# A nanobody against a HEPN domain protein from Chloroflexota

The target is a HEPN domain-containing protein from Chloroflexota, or possibly one domain of it: MSFDWSDYLKLAEALTRDPVSPGPEEASLRTAISRAYYAAYRSASNLAASRGEIVPSGLASDHGLVIAHFRNATDPARRKIGAGLSRLRGNRNKADYDDVFTGRPADTARSSVALARNILNALGSL

The starting binder is a nanobody (VHH): QVQLQESGGGLVQPGGSLRLSCTASESLSSILYMGWYRQISGKERELVARINTRTGRTDYSDSVKGRFTITRDNTKNTVYLQMNSLKRGDTAVYYCNALVVSEDSDENIWGQGTQVTVSS

Predicted complex (target, then binder):
Amino acid sequence: MSFDWSDYLKLAEALTRDPVSPGPEEASLRTAISRAYYAAYRSASNLAASRGEIVPSGLASDHGLVIAHFRNATDPARRKIGAGLSRLRGNRNKADYDDVFTGRPADTARSSVALARNILNALGSL
Amino acid sequence: QVQLQESGGGLVQPGGSLRLSCTASESLSSILYMGWYRQISGKERELVARINTRTGRTDYSDSVKGRFTITRDNTKNTVYLQMNSLKRGDTAVYYCNALVVSEDSDENIWGQGTQVTVSS
């Protein structure tokens, strides 16, 4: 059975609402930010591939490929998805790699989850 | 850096045909789309045709659909634009374009431009 990537968004929503506390509250929020991106990214990649719009390599370069595909599409709906994926990736990079999180992790988690939900809904309407 | 070598173009009568070609200096593996935009005098540059270098899917502007055909030759890193049933309104400078994708960015690379003039 294949994994449902939208379950990462459900997890991200839960962690944003109820981060583990006391203790690793920021880790919970960073996890939510990261998984919100992957839920949106993997769902977008799978849809585009299933329609023959991209040929993923299975490598890290696929992130740029998928985002470029949507950002440079001829229709506005796909371009909006691409812009959202790019923003989510920026937030994920901060959450996964920065020793000091610039800004408020809870605010970023809420915005990342909301944006990922919008992207999943937009993908469903293509 | 990817560089684009254009050829073709020129003067043709209405109803005539021309074929443009564009060769990339490197393998098409880093390129998502290759194709042509055109700039009609007094207007902004607009898409004419492009081809996805991996899937072969094409996009055409409505104004050229049915008259122009874009194709690729992956062994030569080259795309071709066959332009049939040319009209005076097709007179423009045609720019080869490649959309180059890296891990963290995408970038449009442009050729020097090729004049196409449709005139009797």

The site comprises a target loop (Gly52 to Val55), a helical stretch from Ala60 to Asn72, the nearby Thr74, and the helical residues Arg89, Arg92 and Asn93. The binder approaches it with all three CDR loops. Numbering is sequential along each chain and follows no antibody scheme.

All structures and effects described here come from calculation, and none has been measured. Each step changes the running best and is compared with it.

## The loops around the target's central helix

The first step makes two replacements, Ser30→His in CDR1 and Val101→Phe in CDR3, and is predicted to bind better. Binder Val101 lies against target Gly64 and Ala68, and phenylalanine keeps both while reaching Leu65. Glycine and alanine leave a helix surface open, which plausibly suits a broad ring. Neither serine nor histidine at 30 holds a lasting contact here, though the two effects cannot be separated. Both replacements carry forward.

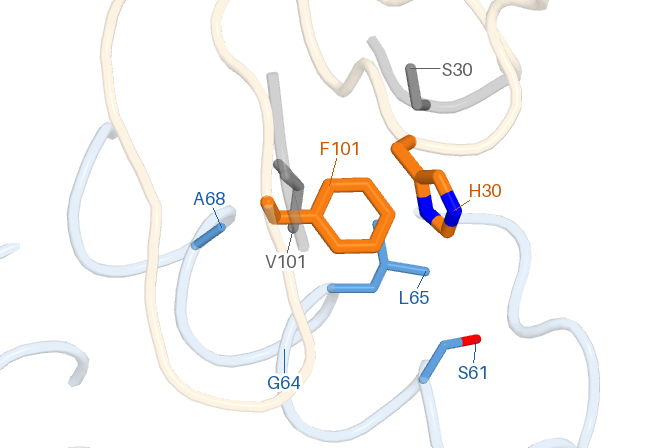
Val101→Phe and Ser30→His with target Ser61, Gly64, Leu65 and Ala68; old side chains are gray, new ones orange and target residues blue. Dashes in these pictures mark polar contacts in a single prediction; some don't hold up in repeat predictions, and the text doesn't count them.

Arg54→Lys in CDR2 with Asp106→Leu in CDR3 ranks far worse, and the binder can no longer be placed reliably. In the running best, Arg54 only grazes target Val55 and Leu65, whereas Asp106 rests on Ala68, forms a salt bridge with Arg71 and hydrogen-bonds to Asn72. Leucine can supply neither polar interaction, making it the likelier cause. The pair is dropped.

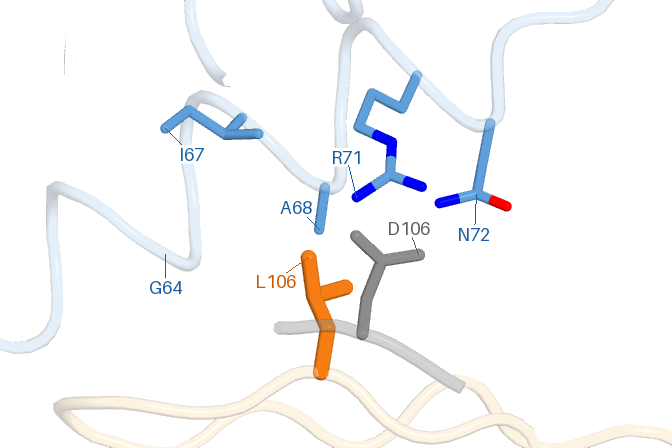
Asp106→Leu with target Gly64, Ile67, Ala68, Arg71 and Asn72.

Arg57→Gly in CDR2 with Ser102→Leu in CDR3 leaves predicted binding about the same. Glycine gives up the arginine's contact with target Glu53, and leucine, like serine, merely brushes Gly64. Unless their effects cancel, neither side chain seems to contribute much. The running best stands.

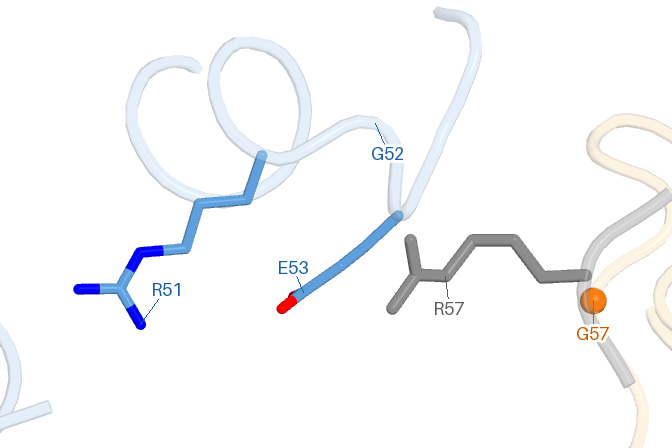
Arg57→Gly with target Arg51, Gly52 and Glu53.

Tyr33→His in CDR1 is strongly disfavored by the calculation. The tyrosine has only a marginal contact with target His69, and histidine has no persistent one. So small a loss does not explain the result. The larger ring may support the binder's own loops, and it stays.

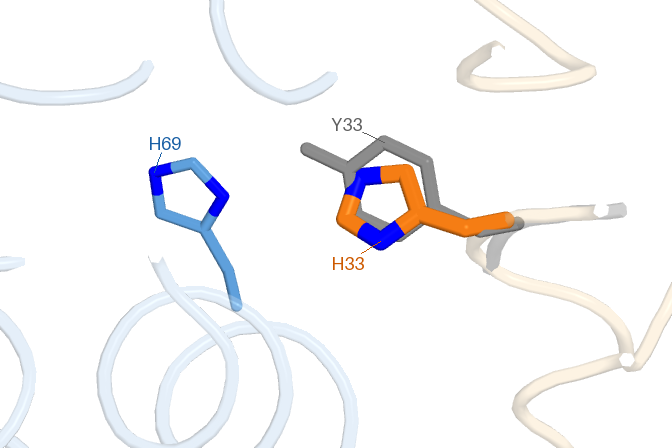
Tyr33→His with target His69.

## CDR3 and the target's arginines

For Thr55→Ile in CDR2 with Asp106→Glu, the predicted effect is positive. Binder residue 55 shifts its contact from target Ile54 to Glu53. Glutamate at 106, one methylene longer than aspartate, gives up the hydrogen bond to Asn72 but forms salt bridges with both Arg71 and Arg89 while lying along Gly64, Ile67 and Ala68. Binder Phe101 now reaches target Ser61, and Ser102 makes a backbone-to-backbone hydrogen bond with Gly64. The extra reach may seat CDR3 more closely, although Ile55 could share the credit. Both are kept.

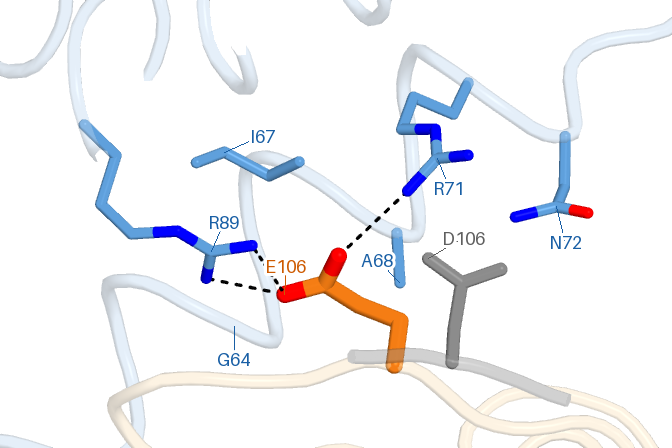
Asp106→Glu with target Gly64, Ile67, Ala68, Arg71, Asn72 and Arg89.

Asp104→Ile in CDR3 is predicted to bind more weakly. The aspartate sits loosely beside target Arg89, Arg92 and Asn93, and isoleucine skims only Arg89 and Asn93. A branched hydrocarbon probably has little to offer these polar neighbors, and it is not adopted.

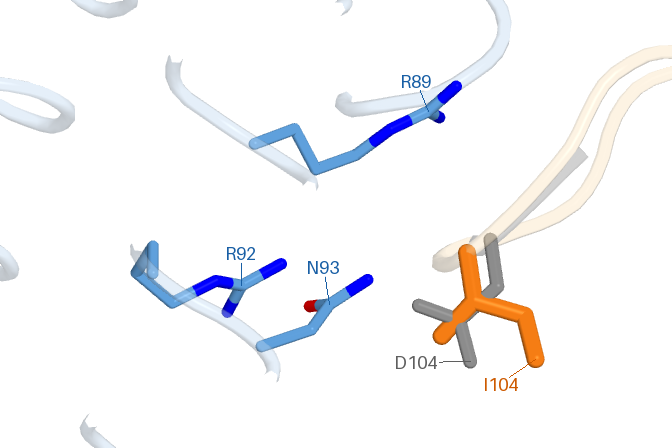
Asp104→Ile with target Arg89, Arg92 and Asn93.

Leu99→Glu with Phe101→Tyr, both in CDR3, is predicted to bind far worse and yields no dependable model of the complex. In the running best, Leu99 leans on target Asn72, and Phe101 covers Ser61, Gly64 and Leu65. A charge at 99 or a hydroxyl at 101 could be costly to bury without a partner. Either may be responsible, and both are discarded.

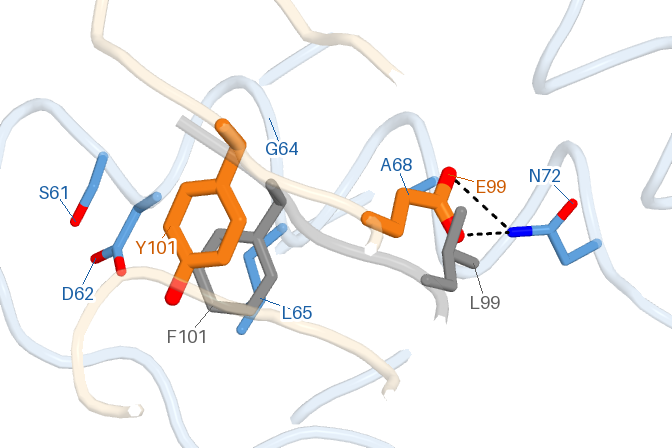
Phe101→Tyr and Leu99→Glu with target Ser61, Asp62, Gly64, Leu65, Ala68 and Asn72.

The next step, Asp104→Asn, ranks better. Where aspartate has only glancing contacts, asparagine forms a hydrogen bond with target Asn93. The amide is about the same size but can donate as well as accept, which may fit this partner better than a negative charge does, even with arginines nearby. Asn104 joins the running best.

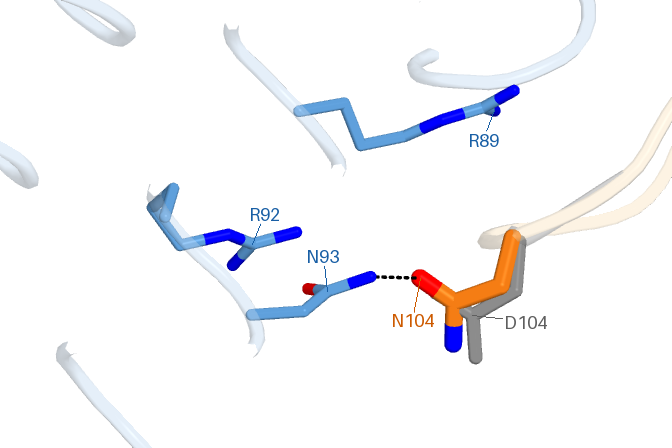
Asp104→Asn with target Arg89, Arg92 and Asn93.

Leu99→Gln with Glu106→Asp has a large negative predicted effect, and the binder's position becomes uncertain. At stake are the contact of Leu99 with target Asn72 and the salt bridges of Glu106 with Arg71 and Arg89. Earlier designs dock with aspartate at 106, so suspicion falls more on glutamine at 99, though the shorter acid may add to the loss. Neither is retained.

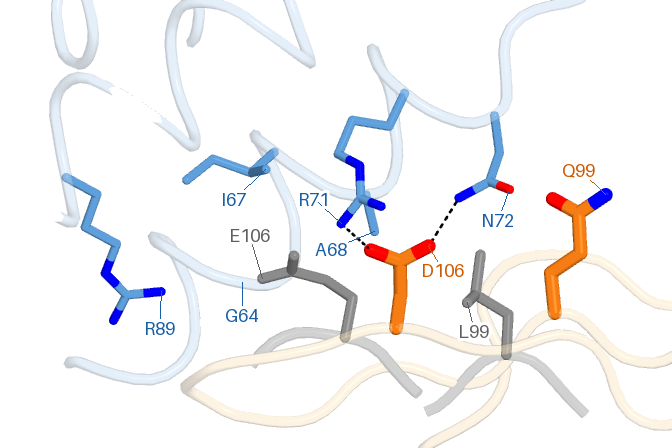
Glu106→Asp and Leu99→Gln with target Gly64, Ile67, Ala68, Arg71, Asn72 and Arg89.

## CDR1 and CDR2 near target Leu65

Leu28→Phe in CDR1 with Arg54→Gln is favored by the calculation. By this stage binder Arg54 hydrogen-bonds to the backbone of target Val55. Glutamine preserves that bond and also settles against Leu65, perhaps because a shorter, neutral side chain fits more easily beside a hydrophobic residue. Residue 28 has no stable target contact in either form, but binder His30 gains a hydrogen bond to target Ser61, possibly through an adjustment of CDR1. The two replacements carry forward together.

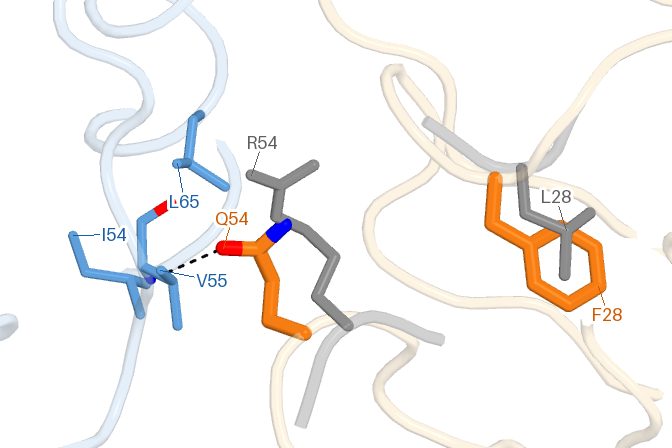
Arg54→Gln and Leu28→Phe with target Ile54, Val55 and Leu65.

With Leu32→Ile in CDR1, the predicted effect is neutral. Isoleucine keeps the leucine's contacts with target Ala68 and His69 and adds Leu65, while binder His30 loses its bond to Ser61. The patch appears to accept either aliphatic shape. Leucine remains.

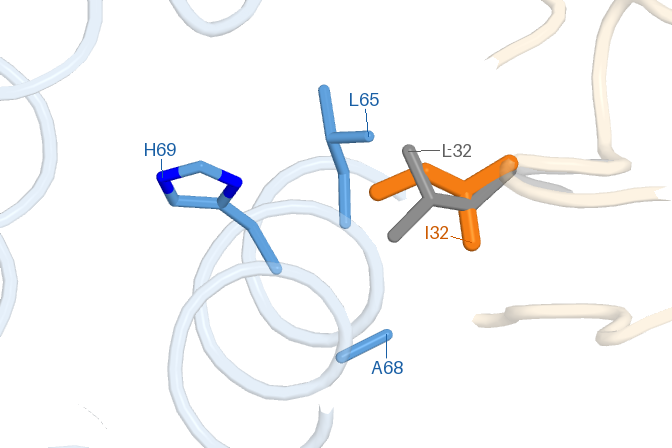
Leu32→Ile with target Leu65, Ala68 and His69.

## Across the face from target Ser61 to Asn93

Glu106→Gly is predicted to bind much more weakly. Without a side chain, the position loses its salt bridges to target Arg71 and Arg89 and its contacts with Gly64, Ile67 and Ala68. Binder Asn104 trades its bond to Asn93 for a backbone hydrogen bond to Arg89, His30 lets go of Ser61, and Gln54 leaves Leu65. This single replacement suggests that the glutamate steadies the whole interface, though glycine may also loosen the loop. Glu106 stays.

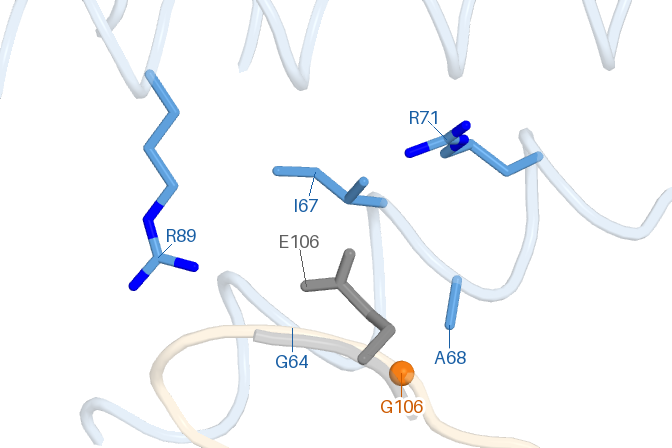
Glu106→Gly with target Gly64, Ile67, Ala68, Arg71 and Arg89.

Arg50→Gly in CDR2 with Ser102→Trp ranks worse. Glycine removes the arginine's hydrogen bond to the backbone of target Asn72, and binder His30 again parts from Ser61. Tryptophan keeps the bond from 102 to Gly64, which involves only main-chain atoms. The missing arginine is the more evident cost, but the bulky indole cannot be cleared. Both are set aside.

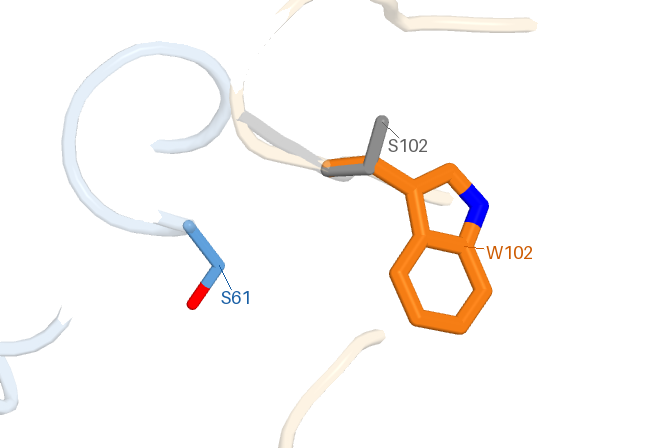
Ser102→Trp with target Ser61.

The calculation strongly disfavors Leu32→Glu with Leu99→Tyr and finds no convincing placement for this binder. In the running best, Leu32 meets target Ala68 and His69, and Leu99 meets Asn72. Glutamate would bring charge to a patch that accepts aliphatic side chains, and tyrosine may be too large at 99. Their shares of the loss are unknown, and both leucines are kept.

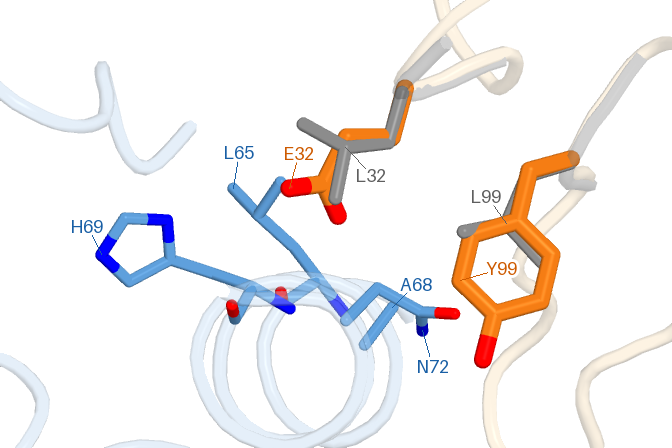
Leu32→Glu and Leu99→Tyr, with the variant laid onto the earlier design's pose, beside target Leu65, Ala68, His69 and Asn72.

The reversal Asn104→Asp ranks about level with the running best. Aspartate loses the hydrogen bond to target Asn93 and only skirts that residue and Arg89, while binder His30 loses its bond to Ser61. The contacts do not explain why this costs so little, given the earlier gain from asparagine. That advantage may be modest or depend on the rest of the design. Asn104 is left in place.

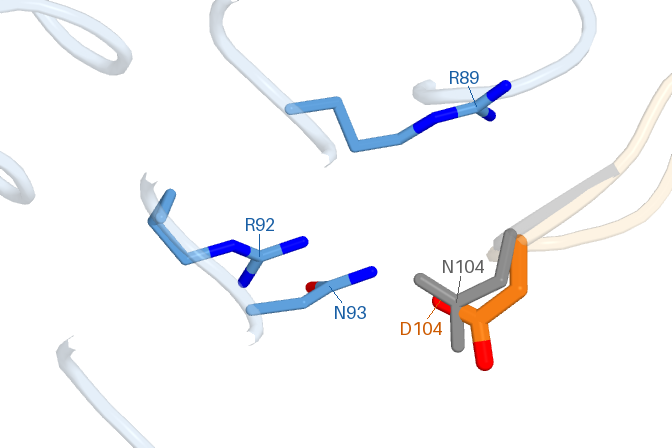
Asn104→Asp with target Arg89, Arg92 and Asn93.

Arg57→Ile with Phe101→Leu is predicted to bind far worse. Residue 57 now has no regular target contact with either side chain. Leucine at 101 still meets target Gly64 and Leu65 but no longer Ser61. Binder Glu103 gains a contact with His63 and a salt bridge with Arg92, yet Leu32 leaves His69, Gln54 loses its bond to Val55, and Leu99 leaves Asn72. Losing the ring plausibly shifts the binder, though Ile57 may contribute. The pair is not kept.

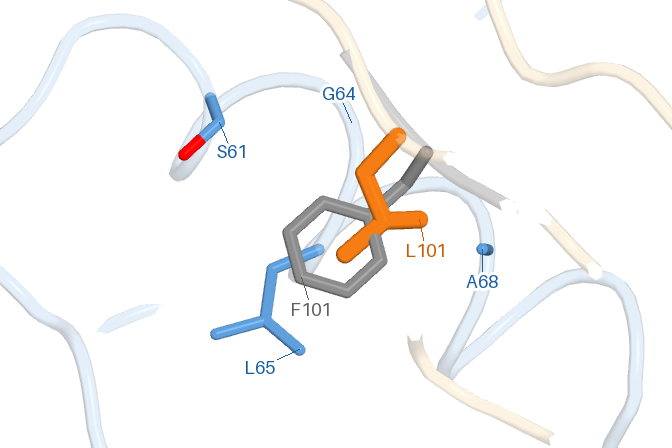
Phe101→Leu with target Ser61, Gly64, Leu65 and Ala68.

## The interface as a whole

The best design carries Leu28→Phe, Ser30→His, Arg54→Gln, Thr55→Ile, Val101→Phe, Asp104→Asn and Asp106→Glu. It ranks far better than the start, and its interface is modelled with confidence.

Its sequence is: QVQLQESGGGLVQPGGSLRLSCTASESFSHILYMGWYRQISGKERELVARINTQIGRTDYSDSVKGRFTITRDNTKNTVYLQMNSLKRGDTAVYYCNALVFSENSEENIWGQGTQVTVSS

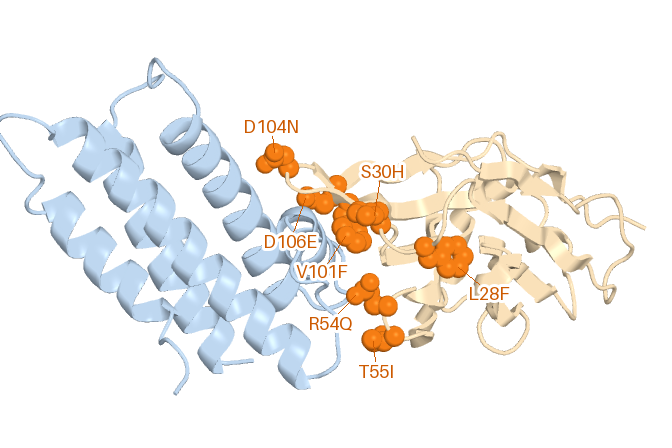
The whole final complex, with the target pale blue, the binder pale orange and the side chains that differ from the start as orange spheres.

The predictions favor a binder that covers the target's helix from Ser61 to Asn72 with hydrophobic side chains and offers an acid to Arg71 and Arg89. The clearest case is glutamate at binder position 106, which reaches both arginines. Around the helix, the favored designs have phenylalanine at 101, leucine or isoleucine at 32, and leucine at 99. Tyr33 is also preferred, despite its slight contact.

At the edges, the predictions favor polar partners for the target's backbone: binder Arg50 for Asn72 and Gln54 for Val55, the latter alongside Ile55 against Glu53. Position 104 suits a small polar residue, with asparagine at least as good as aspartate. The bond from binder His30 to target Ser61 appears dispensable, and position 102 works mainly through its backbone.

The calculations argue against removing the acid at 106, putting isoleucine at 104 or putting histidine at 33. Replacing Leu99 or Phe101, charging position 32 and removing Arg50 also look risky, although those changes are seen only in pairs.